The target is a CRM domain-containing protein from Bacilli.

Target sequence: MNLTGKQKRFLRSKAHHLNPIFQIGKNGLNKEVIVQINEALEKRELIKVGLLQNTDEVAQDVADALEKEIGCNAVQVIGRVIVLFKKSNQEKYQRISTEIPRAK

Starting antibody Fv, numbered sequentially along each chain: VH: QVQLQESGPGLVAPSQSLSITCTVSGFSLSEVAMNWVRQPPGKGLEWLGMIRKGGETYYNSALKSRLSISKDNSKSQVFLKMNSLHTDDTARYYCARFSSTGRHYWGQGTTVTVSS VL: DIVLTQSPASLSASVGETVTITCRASGNIGDDLAWYQQKQGKSPQLLVYYADSLKDGVPSRFSGSGSGTQYSLKINSLQPDDFGSYYCQHQSGDSVTFGGGTKLEIK

Here is the predicted structure of the unmutated complex.
């Protein structure tokens, strides 16, 4: 999904007070974690993923891998924190996506 | 552009020590783990060990007593030392970067022959 | 420590055939399994990671599958360029393990 700069700024603002709900540690990213992240995105649409100091993974590489495997948007990568957005397929969970400023 | 290049002694006598240097470019050693893998002629791949971005090392348990891995981040170099060589240590030695994000890179490898 | 048992050790097949190589793990590895192709005299090249994710640029006739302790690499419509050796790999934050390899010879 192509997000405009305005849409990304909106999502970053919405994410500001969120705490990471996933941590990437010594073993790095794996299929089980990817599935869990996708399930969380389906219900929440906007989440944070953190990289622990003991990971040998680069945050941007993790963000790129998550975009590829899940089809989400990494709207922010700062230090060891990644902010992810994906519009839910279920209308009952579409809260953040209905608030996004329209692209013009 | 990512590149990994091994440089080693070629021929080494039994009971001596092996030292191989891996020089990398296109990424920082301070951000990733690096691995050593060997392959005897006509045989499979055998992991030797790794050095994590912060310097912590892990080794193949069967070879641990003879191995030492270190690095110099400022020179972009990773080092493998193996003591008490046997003729069975004859192999092609690779340095490699493995990641959990599918970013895997191998050097060309360097052949080490252990012979009298 | 995880052990990967790869089978068969060698395999002969004709161009156009479909072949399957298996890798059995000694314990659950959470689909953290990669497949490599190694042509003679060359470094290994990644084909598949996460058990079933195809690396960019790898032909779609390669596919990985499996879960838990049992994994497979399938090559549809075998081409002359596919001969060589194949290895499965599992990695964690403190170890890496390779399968014993499968040598694929094309008749």
């Amino acid at each position: 999904m192509n997000l405009t700069g305005k849409q990304k700024r909106f999502l970053r603002s919405k994410a500001h007070h969120l705490n990471p709900i996933f941590q990437i540690g010594k073993n790095g990213l794996n299929k089980e974690v990817i599935v869990q992240i996708n399930e969380a995105l389906e219900k929440r649409e906007l989440i944070k993923v953190g990289l622990l100091q003991n990971t040998d993974e680069v945050a941007q590489d993790v963000a790129d891998a998550l975009e590829k495997e899940i089809g989400c948007n990494a709207v922010q990568v700062i230090g060891r924190v990644i902010v992810l957005f994906k519009k839910s397929n279920q209308e009952k969970y579409q809260r953040i996506s209905t608030e996004i400023p329209r692209a013009k | 552009q990512v590149q990994l290049q091994e440089s080693g002694p070629g021929l080494v006598a039994p009971s001596q020590s092996l030292s191989i240097t891996c020089t990398v470019s296109g990424f920082s050693l301070s951000e990733v783990a690096m691995n050593w893998v060997r392959q005897p002629p006509g045989k499979g791949l055998e992991w030797l060990g790794m050095i994590r971005k912060g310097g912590e090392t892990y080794y193949n348990s069967a070879l641990k007593s003879r191995l030492s891995i270190s690095k110099d981040n400022s020179k972009s170099q990773v080092f493998l030392k193996m003591n008490s060589l046997h003729t069975d240590d004859t192999a092609r030695y690779y340095c490699a970067r493995f990641s959990s994000t599918g970013r895997h890179y191998w050097g060309q490898g360097t052949t080490v022959t252990v012979s009298s | 420590d995880i052990v990967l048992t790869q089978s068969p050790a060698s395999l002969s097949a004709s161009v156009g055939e479909t072949v399957t190589i298996t890798c059995r793990a000694s314990g659950n590895i959470g689909d953290d399994l990669a497949w490599y192709q190694q042509k003679q005299g060359k470094s290994p090249q990644l084909l598949v990671y996460y058990a079933d994710s195809l690396k960019d640029g790898v032909p779609s006739r390669f596919s990985g599958s499996g879960s838990g302790t049992q994994y497979s690499l399938k090559i549809n419509s075998l081409q002359p360029d596919d001969f060589g050796s194949y290895y499965c790999q599992h990695q964690s934050g403190d170890s890496v393990t390779f399968g014993g390899g499968t040598k694929l010879e094309i008749k």

All structures and binding effects described here are computed estimates that would take experiments to confirm.

## Mutant 1: Light-chain aspartates

Light-chain Asp31→Arg in CDR-L1 and Asp94→Ser in CDR-L3 made predicted binding far weaker than in the parent, here the starting design. Asp31 had rested against target Lys31, and Asp94 had formed a salt bridge with target Lys26. The mutant could not be placed reliably on the target, plausibly because one lysine now faced a positive charge and the other had lost its acidic partner. Neither mutation was kept.

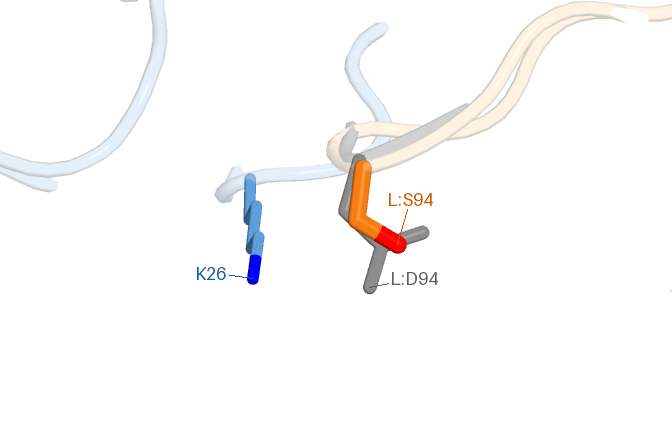
Light-chain Asp94→Ser beside target Lys26, overlaid on the parent's pose, with the old side chain gray, the new one orange and the target blue. Each close-up shows one of several predicted models, with close polar atoms joined by dashes; a bond that most other predictions lack is treated as absent in the text.

## Mutant 2: Aromatics in CDR-H3 and CDR-L1

Heavy-chain Lys53→Arg and Ser100→Trp, with light-chain Asp32→Tyr and Ser53→Ala, scored far below the parent. Ser100 had hydrogen-bonded to target Glu57 and the backbone of target Leu29. Tryptophan covered more surface but gave up those side-chain bonds, while Ala53 lost serine's bond to target Glu69. New hydrogen bonds from Tyr32 to target Asn27 and Asn30 apparently did not compensate, and the parent stayed.

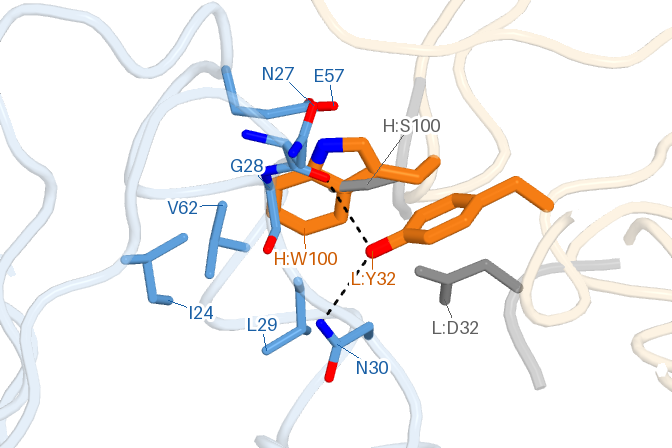
Heavy-chain Ser100→Trp and light-chain Asp32→Tyr near target Asn27, Leu29, Asn30 and Glu57.

## Mutant 3: Charge in CDR-H3

Heavy-chain Ser100→Asp and Arg103→Tyr, with light-chain Tyr49→Val and Gly93→Pro, were predicted to weaken binding greatly and were dropped. In the parent, Arg103 paired with target Asp61 and Asp64, framework Tyr49 hydrogen-bonded to target Lys68, and the Gly93 backbone bonded to target Asn27. The mutant gave no dependable structure. Removing a positive charge and adding a negative one beside an acidic surface probably contributed.

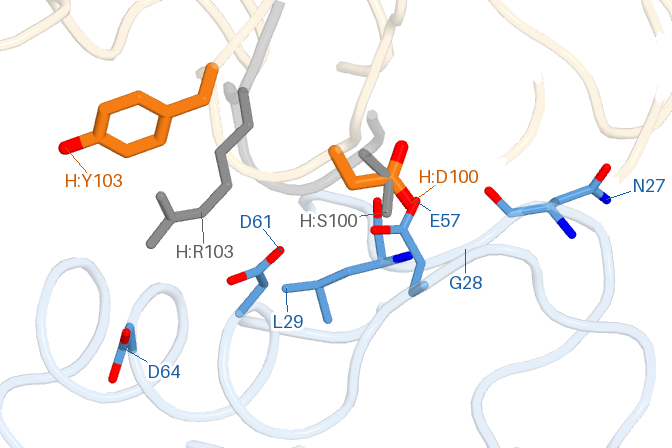
Heavy-chain Ser100→Asp and Arg103→Tyr, overlaid on the parent's pose, near target Leu29, Glu57, Asp61 and Asp64.

## Mutant 4: Around CDR-L2

With light-chain Tyr49→Trp, Leu54→Gly, Asp56→Asn and Ser92→Gly, the design came out behind in the prediction. Target Lys68 lost its hydrogen bond from Tyr49 and its salt bridge from light-chain Asp56, gaining a backbone bond from Gly54 instead. Neutral asparagine likely served this lysine less well than a carboxylate. Light-chain Gly93 also let go of target Asn27. The parent was retained.

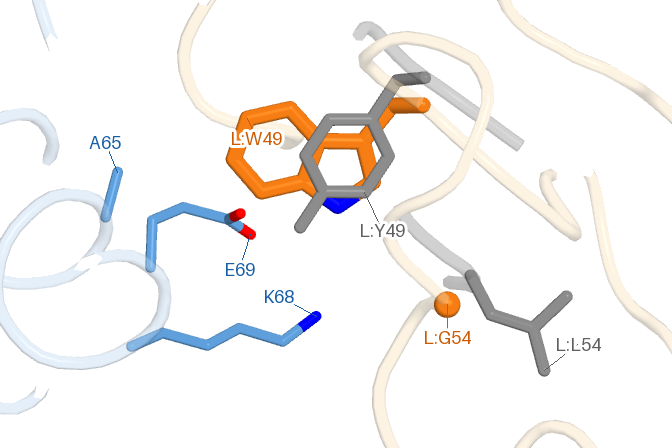
Light-chain Tyr49→Trp and Leu54→Gly alongside target Ala65, Lys68 and Glu69.

## Mutant 5: Moving an arginine

Predicted binding was much weaker after heavy-chain Arg52→Thr and Ser99→Arg, so neither was carried forward. From CDR-H2, Arg52 had formed a salt bridge with target Asp56 and hydrogen bonds to the target backbone at Lys26 and Asn54, whereas Ser99 only grazed target Glu57. The mutant's placement was uncertain, but short, neutral threonine presumably could not span the same partners.

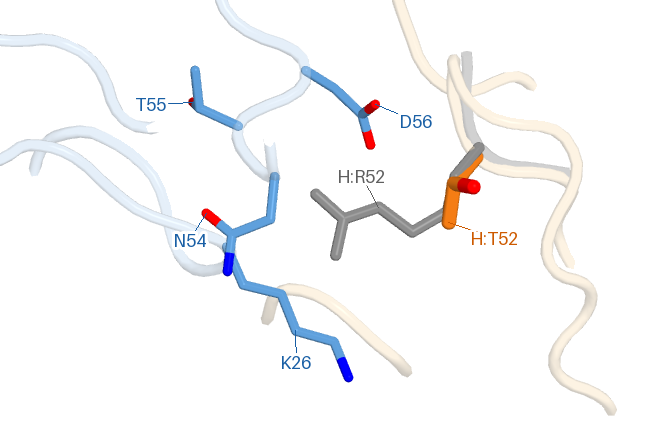
Heavy-chain Arg52→Thr, superimposed on the parent's pose, with target Lys26, Asn54 and Asp56.

## Mutant 6: Conservative exchanges

Heavy-chain Lys53→Arg with light-chain Asp32→Asn scored above the parent and replaced it. In CDR-H2, Lys53 had bonded to the backbone of target Thr55. Arginine instead reached the backbone and side chain of target Gln53, despite lying near the like charge of target Arg80. Heavy-chain Glu31 gained a backbone-to-backbone bond with target Glu57, while Asn32 lost the aspartate's contact with target Asn30. The added hydrogen bonding may have helped, but the mutations' effects were not separated.

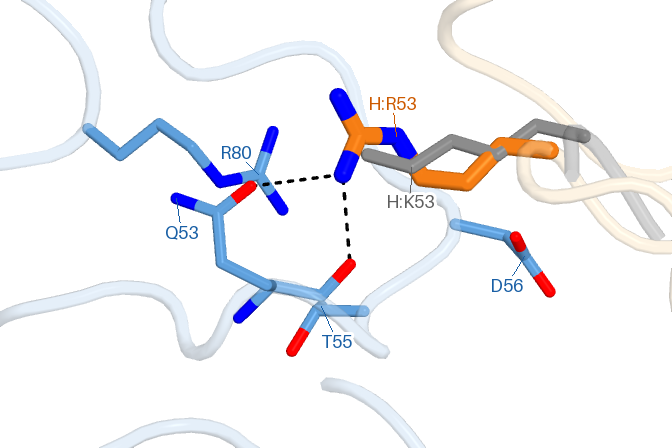
Heavy-chain Lys53→Arg among target Gln53, Thr55, Asp56 and Arg80.

## Mutant 7: Acids in CDR-H2 and CDR-L2

Heavy-chain Arg52→Glu and Arg103→Lys, plus light-chain Gly30→Val and Tyr50→Asp, came out far behind in the prediction and were discarded. No reliable complex emerged, but the parent suggested charge repulsion. Glu52 would face target Asp56, and Asp50 would put a carboxylate where an aromatic ring had lain against target Lys31, Ile34 and Glu69.

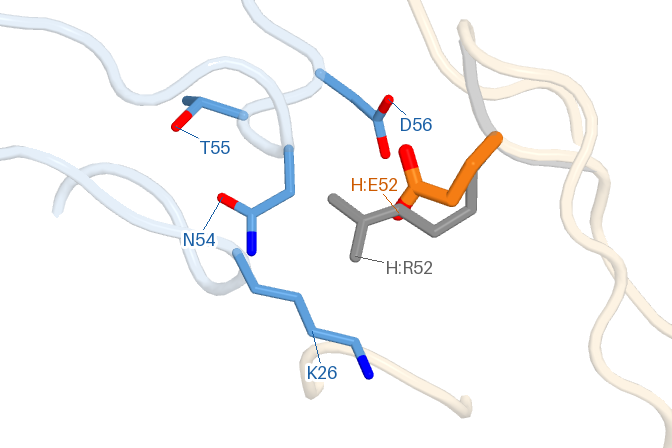
Heavy-chain Arg52→Glu, overlaid on the parent's pose, near target Lys26, Asn54 and Asp56.

## Mutant 8: Enlarging small residues

Together, heavy-chain Ala33→Arg and light-chain Gly93→Ala were predicted to strengthen binding, and this mutant became the parent. Ala33 in CDR-H1 had simply touched target Asp56. Arginine added a salt bridge there and took over the bond to the target Lys26 backbone from heavy-chain Arg52. In CDR-L3, Ala93 kept the backbone bond to target Asn27 and now leaned on target Lys26. Either the charge pairing or the extra packing could have been responsible.

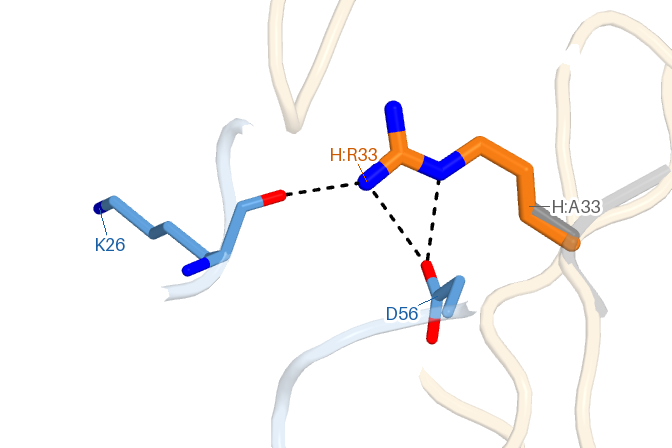
Heavy-chain Ala33→Arg with target Lys26 and Asp56.

## Mutant 9: Moving an aspartate

Light-chain Asp31→Ser and Ser92→Asp left predicted binding about the same, and the parent stood. Before and after, these positions only brushed target Lys31 and Asn27, respectively. Such loose contacts probably offered little to gain or lose.

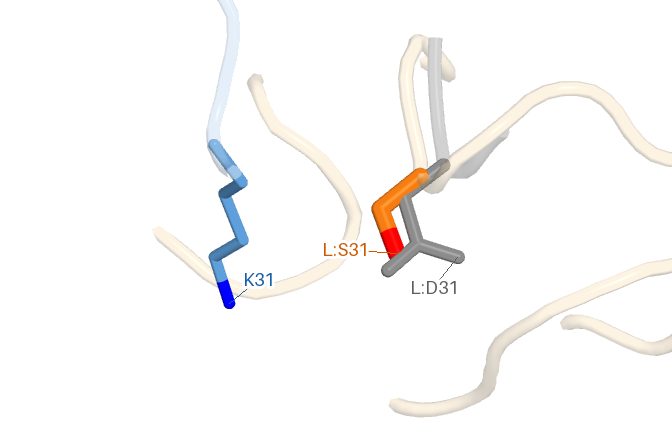
Light-chain Asp31→Ser near target Lys31.

## Mutant 10: Size and charge across loops

The combination of heavy-chain Arg33→Tyr with light-chain Asp31→Glu, Tyr50→Asp and Ala93→Ile scored far below the parent and was set aside. Its binding geometry was unresolved. Tyrosine could not reproduce the Arg33 salt bridge to target Asp56, and isoleucine may have crowded target Lys26. As in mutant 7, Asp50 removed a ring from beside target Ile34 and may have repelled target Glu69.

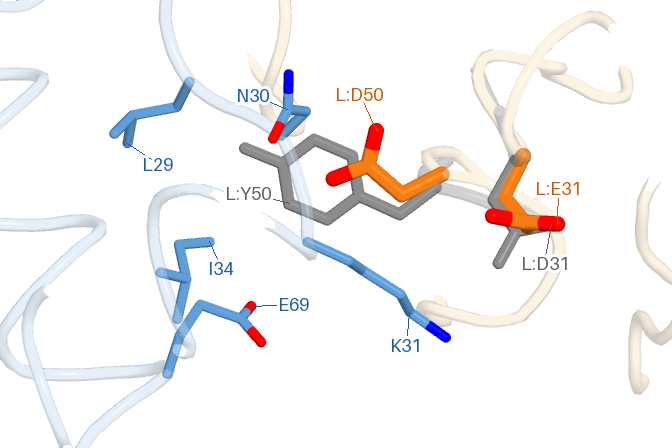
Light-chain Tyr50→Asp and Asp31→Glu, superimposed on the parent's pose, near target Lys31, Ile34 and Glu69.

## Mutant 11: A proline and polar exchanges

Predicted binding was stronger with heavy-chain Gly102→Pro and light-chain Asp52→Thr, Gln91→Asn and Ser92→Asp, all of which entered the new parent. In CDR-L2, Thr52 replaced a salt bridge to target Lys31 with a hydrogen bond, and light-chain Asp31 took up the charge pairing. Heavy-chain Ser99 gained a hydrogen bond to target Glu57, although heavy-chain Arg33 and Arg53 lost some hydrogen bonding.

Pro102 only skimmed target Ala65, and Asn91 and Asp92 made little or no contact. Proline may have steadied CDR-H3 by restricting its backbone, but no single mutation could be credited.

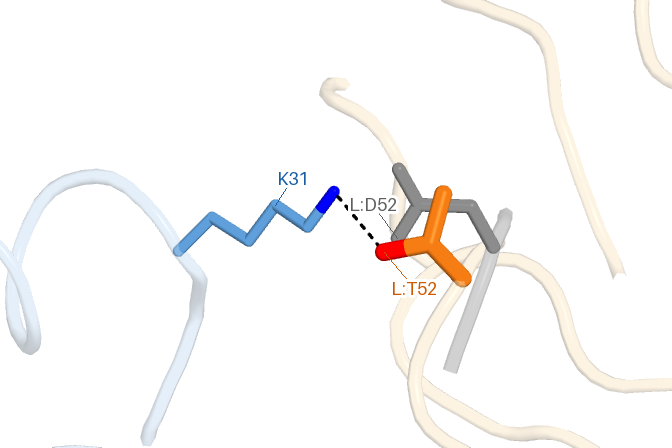
Light-chain Asp52→Thr beside target Lys31.

## Mutant 12: Lysine and phenylalanine

Heavy-chain Arg52→Lys with light-chain Ser53→Phe fell far behind in the prediction and was not kept. Lysine preserved the salt bridge to target Asp56 but lost the bond to the target Asn54 backbone. Phenylalanine lay against target Lys31 and Glu69, giving up serine's hydrogen bond to the latter. Target Glu57 also lost its bonds from heavy-chain Glu31 and Ser99. Charge and bulk seemed to be poor substitutes for well-placed hydrogen bonds.

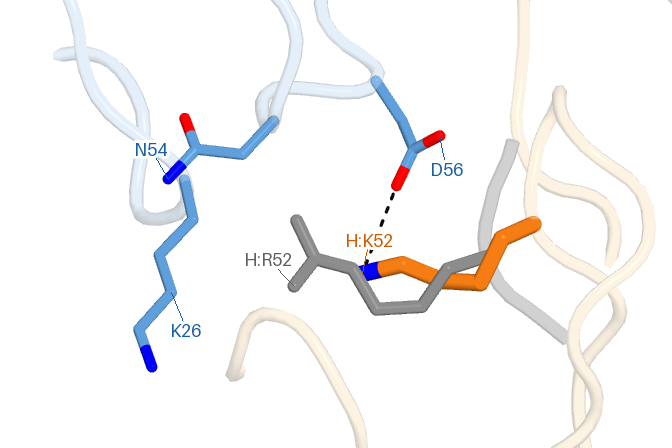
Heavy-chain Arg52→Lys with target Lys26, Asn54 and Asp56.

## Mutant 13: Shifting charge along CDR-H3

Heavy-chain Arg97→Asn and Ser99→Arg, with light-chain Thr52→Val and Ala93→Pro, were predicted to weaken binding sharply, leaving the parent in place. Arg99 inherited the salt bridge from Arg97 to target Asp61, but serine's bond to target Glu57 disappeared. Valine, lacking a hydroxyl, lost the bond to target Lys31. Proline, lacking a backbone NH, kept its packing but lost the bond to target Asn27. These polar losses probably added up.

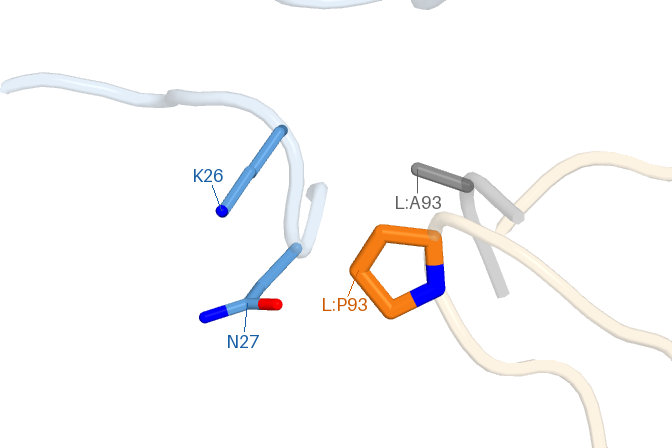
Light-chain Ala93→Pro beside target Lys26 and Asn27.

## Mutant 14: Glycine in CDR-H1

A mutant carrying heavy-chain Arg33→Gly and light-chain Asp31→Glu scored about level with the parent, which was retained. Glu31 preserved the salt bridge to target Lys31. Gly33 exchanged arginine's salt bridge with target Asp56 for a backbone hydrogen bond, and heavy-chain Arg52 regained its bond to the target Lys26 backbone. Arg33 thus appeared dispensable when neighbouring contacts could compensate.

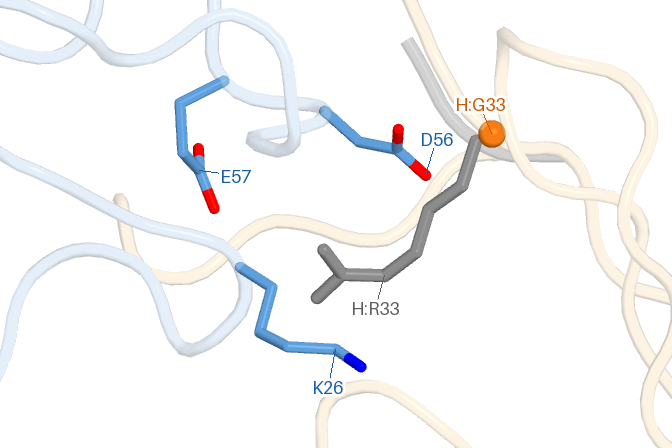
Heavy-chain Arg33→Gly near target Lys26, Asp56 and Glu57.

## Mutant 15: Lysines in CDR-H2 and CDR-L2

Heavy-chain Arg53→Lys and light-chain Lys55→Ala made little difference to predicted binding and were not adopted. Like arginine, Lys53 bonded to the target Gln53 backbone and held target Asp56, and it also reached target Thr55. Light-chain position 55 remained marginal to target Lys68. Heavy-chain Arg33 lost its salt bridge and target Glu57 lost hydrogen bonds, so the contacts did not fully explain the tie.

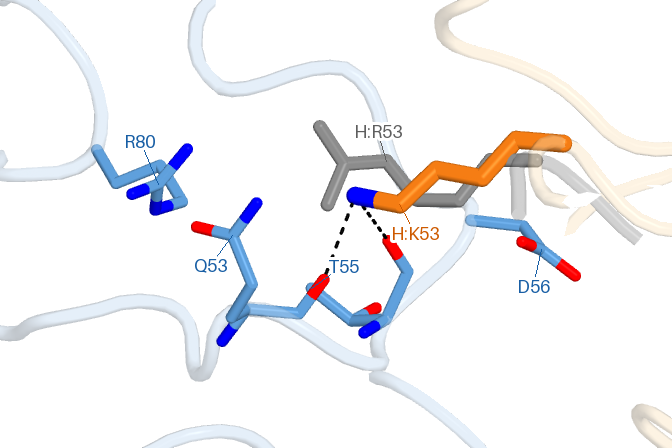
Heavy-chain Arg53→Lys among target Gln53, Thr55, Asp56 and Arg80.

## The resulting design

Mutant 11 was the best overall, with predicted binding far stronger than the starting design's and a confidently modelled interface. It carried heavy-chain Ala33→Arg, Lys53→Arg and Gly102→Pro, and light-chain Asp32→Asn, Asp52→Thr, Gln91→Asn, Ser92→Asp and Gly93→Ala.

Final sequences: VH: QVQLQESGPGLVAPSQSLSITCTVSGFSLSEVRMNWVRQPPGKGLEWLGMIRRGGETYYNSALKSRLSISKDNSKSQVFLKMNSLHTDDTARYYCARFSSTPRHYWGQGTTVTVSS VL: DIVLTQSPASLSASVGETVTITCRASGNIGDNLAWYQQKQGKSPQLLVYYATSLKDGVPSRFSGSGSGTQYSLKINSLQPDDFGSYYCQHNDADSVTFGGGTKLEIK

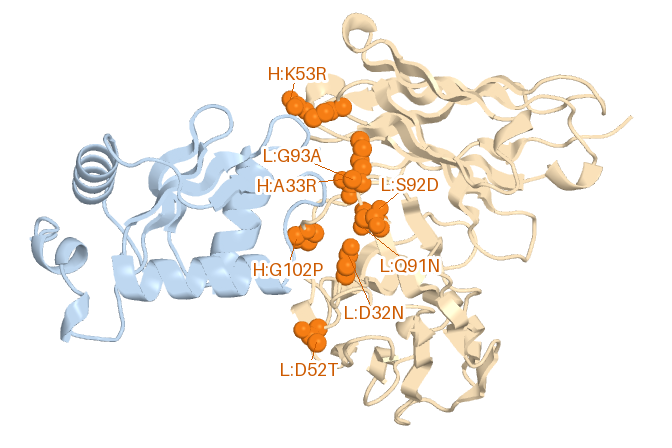
The whole final complex, with the target pale blue, the antibody pale orange and side chains that differ from the start as orange spheres.

## What the predictions favored

Because mutations always came in groups, preferences at single positions remain inferences. On the heavy chain, the predictions favored positive charges and hydrogen-bond donors facing the target's acidic stretch: Arg52 against target Asp56, Arg97 against target Asp61, and Arg103 against target Asp61 and Asp64. Small hydroxyl side chains at heavy-chain positions 99 and 100 suited target Glu57, while Thr101 lay along the adjoining target helix. Heavy-chain position 53 accepted arginine or lysine, and position 33 arginine or glycine.

On the light chain, they favored acids at positions 31 and 56 for target Lys31 and Lys68, and possibly at 94 near target Lys26. They also favored the Tyr50 ring against target Ile34, hydroxyls at light-chain positions 49, 52 and 53, and a small residue at 93 whose backbone could bond to target Asn27.

The predictions argued against replacing heavy-chain Arg52, even with lysine, and against arginine at heavy-chain 99, aspartate at light-chain 50 or proline at light-chain 93. More broadly, they disfavored trading a small side chain's hydrogen bonds for aromatic bulk.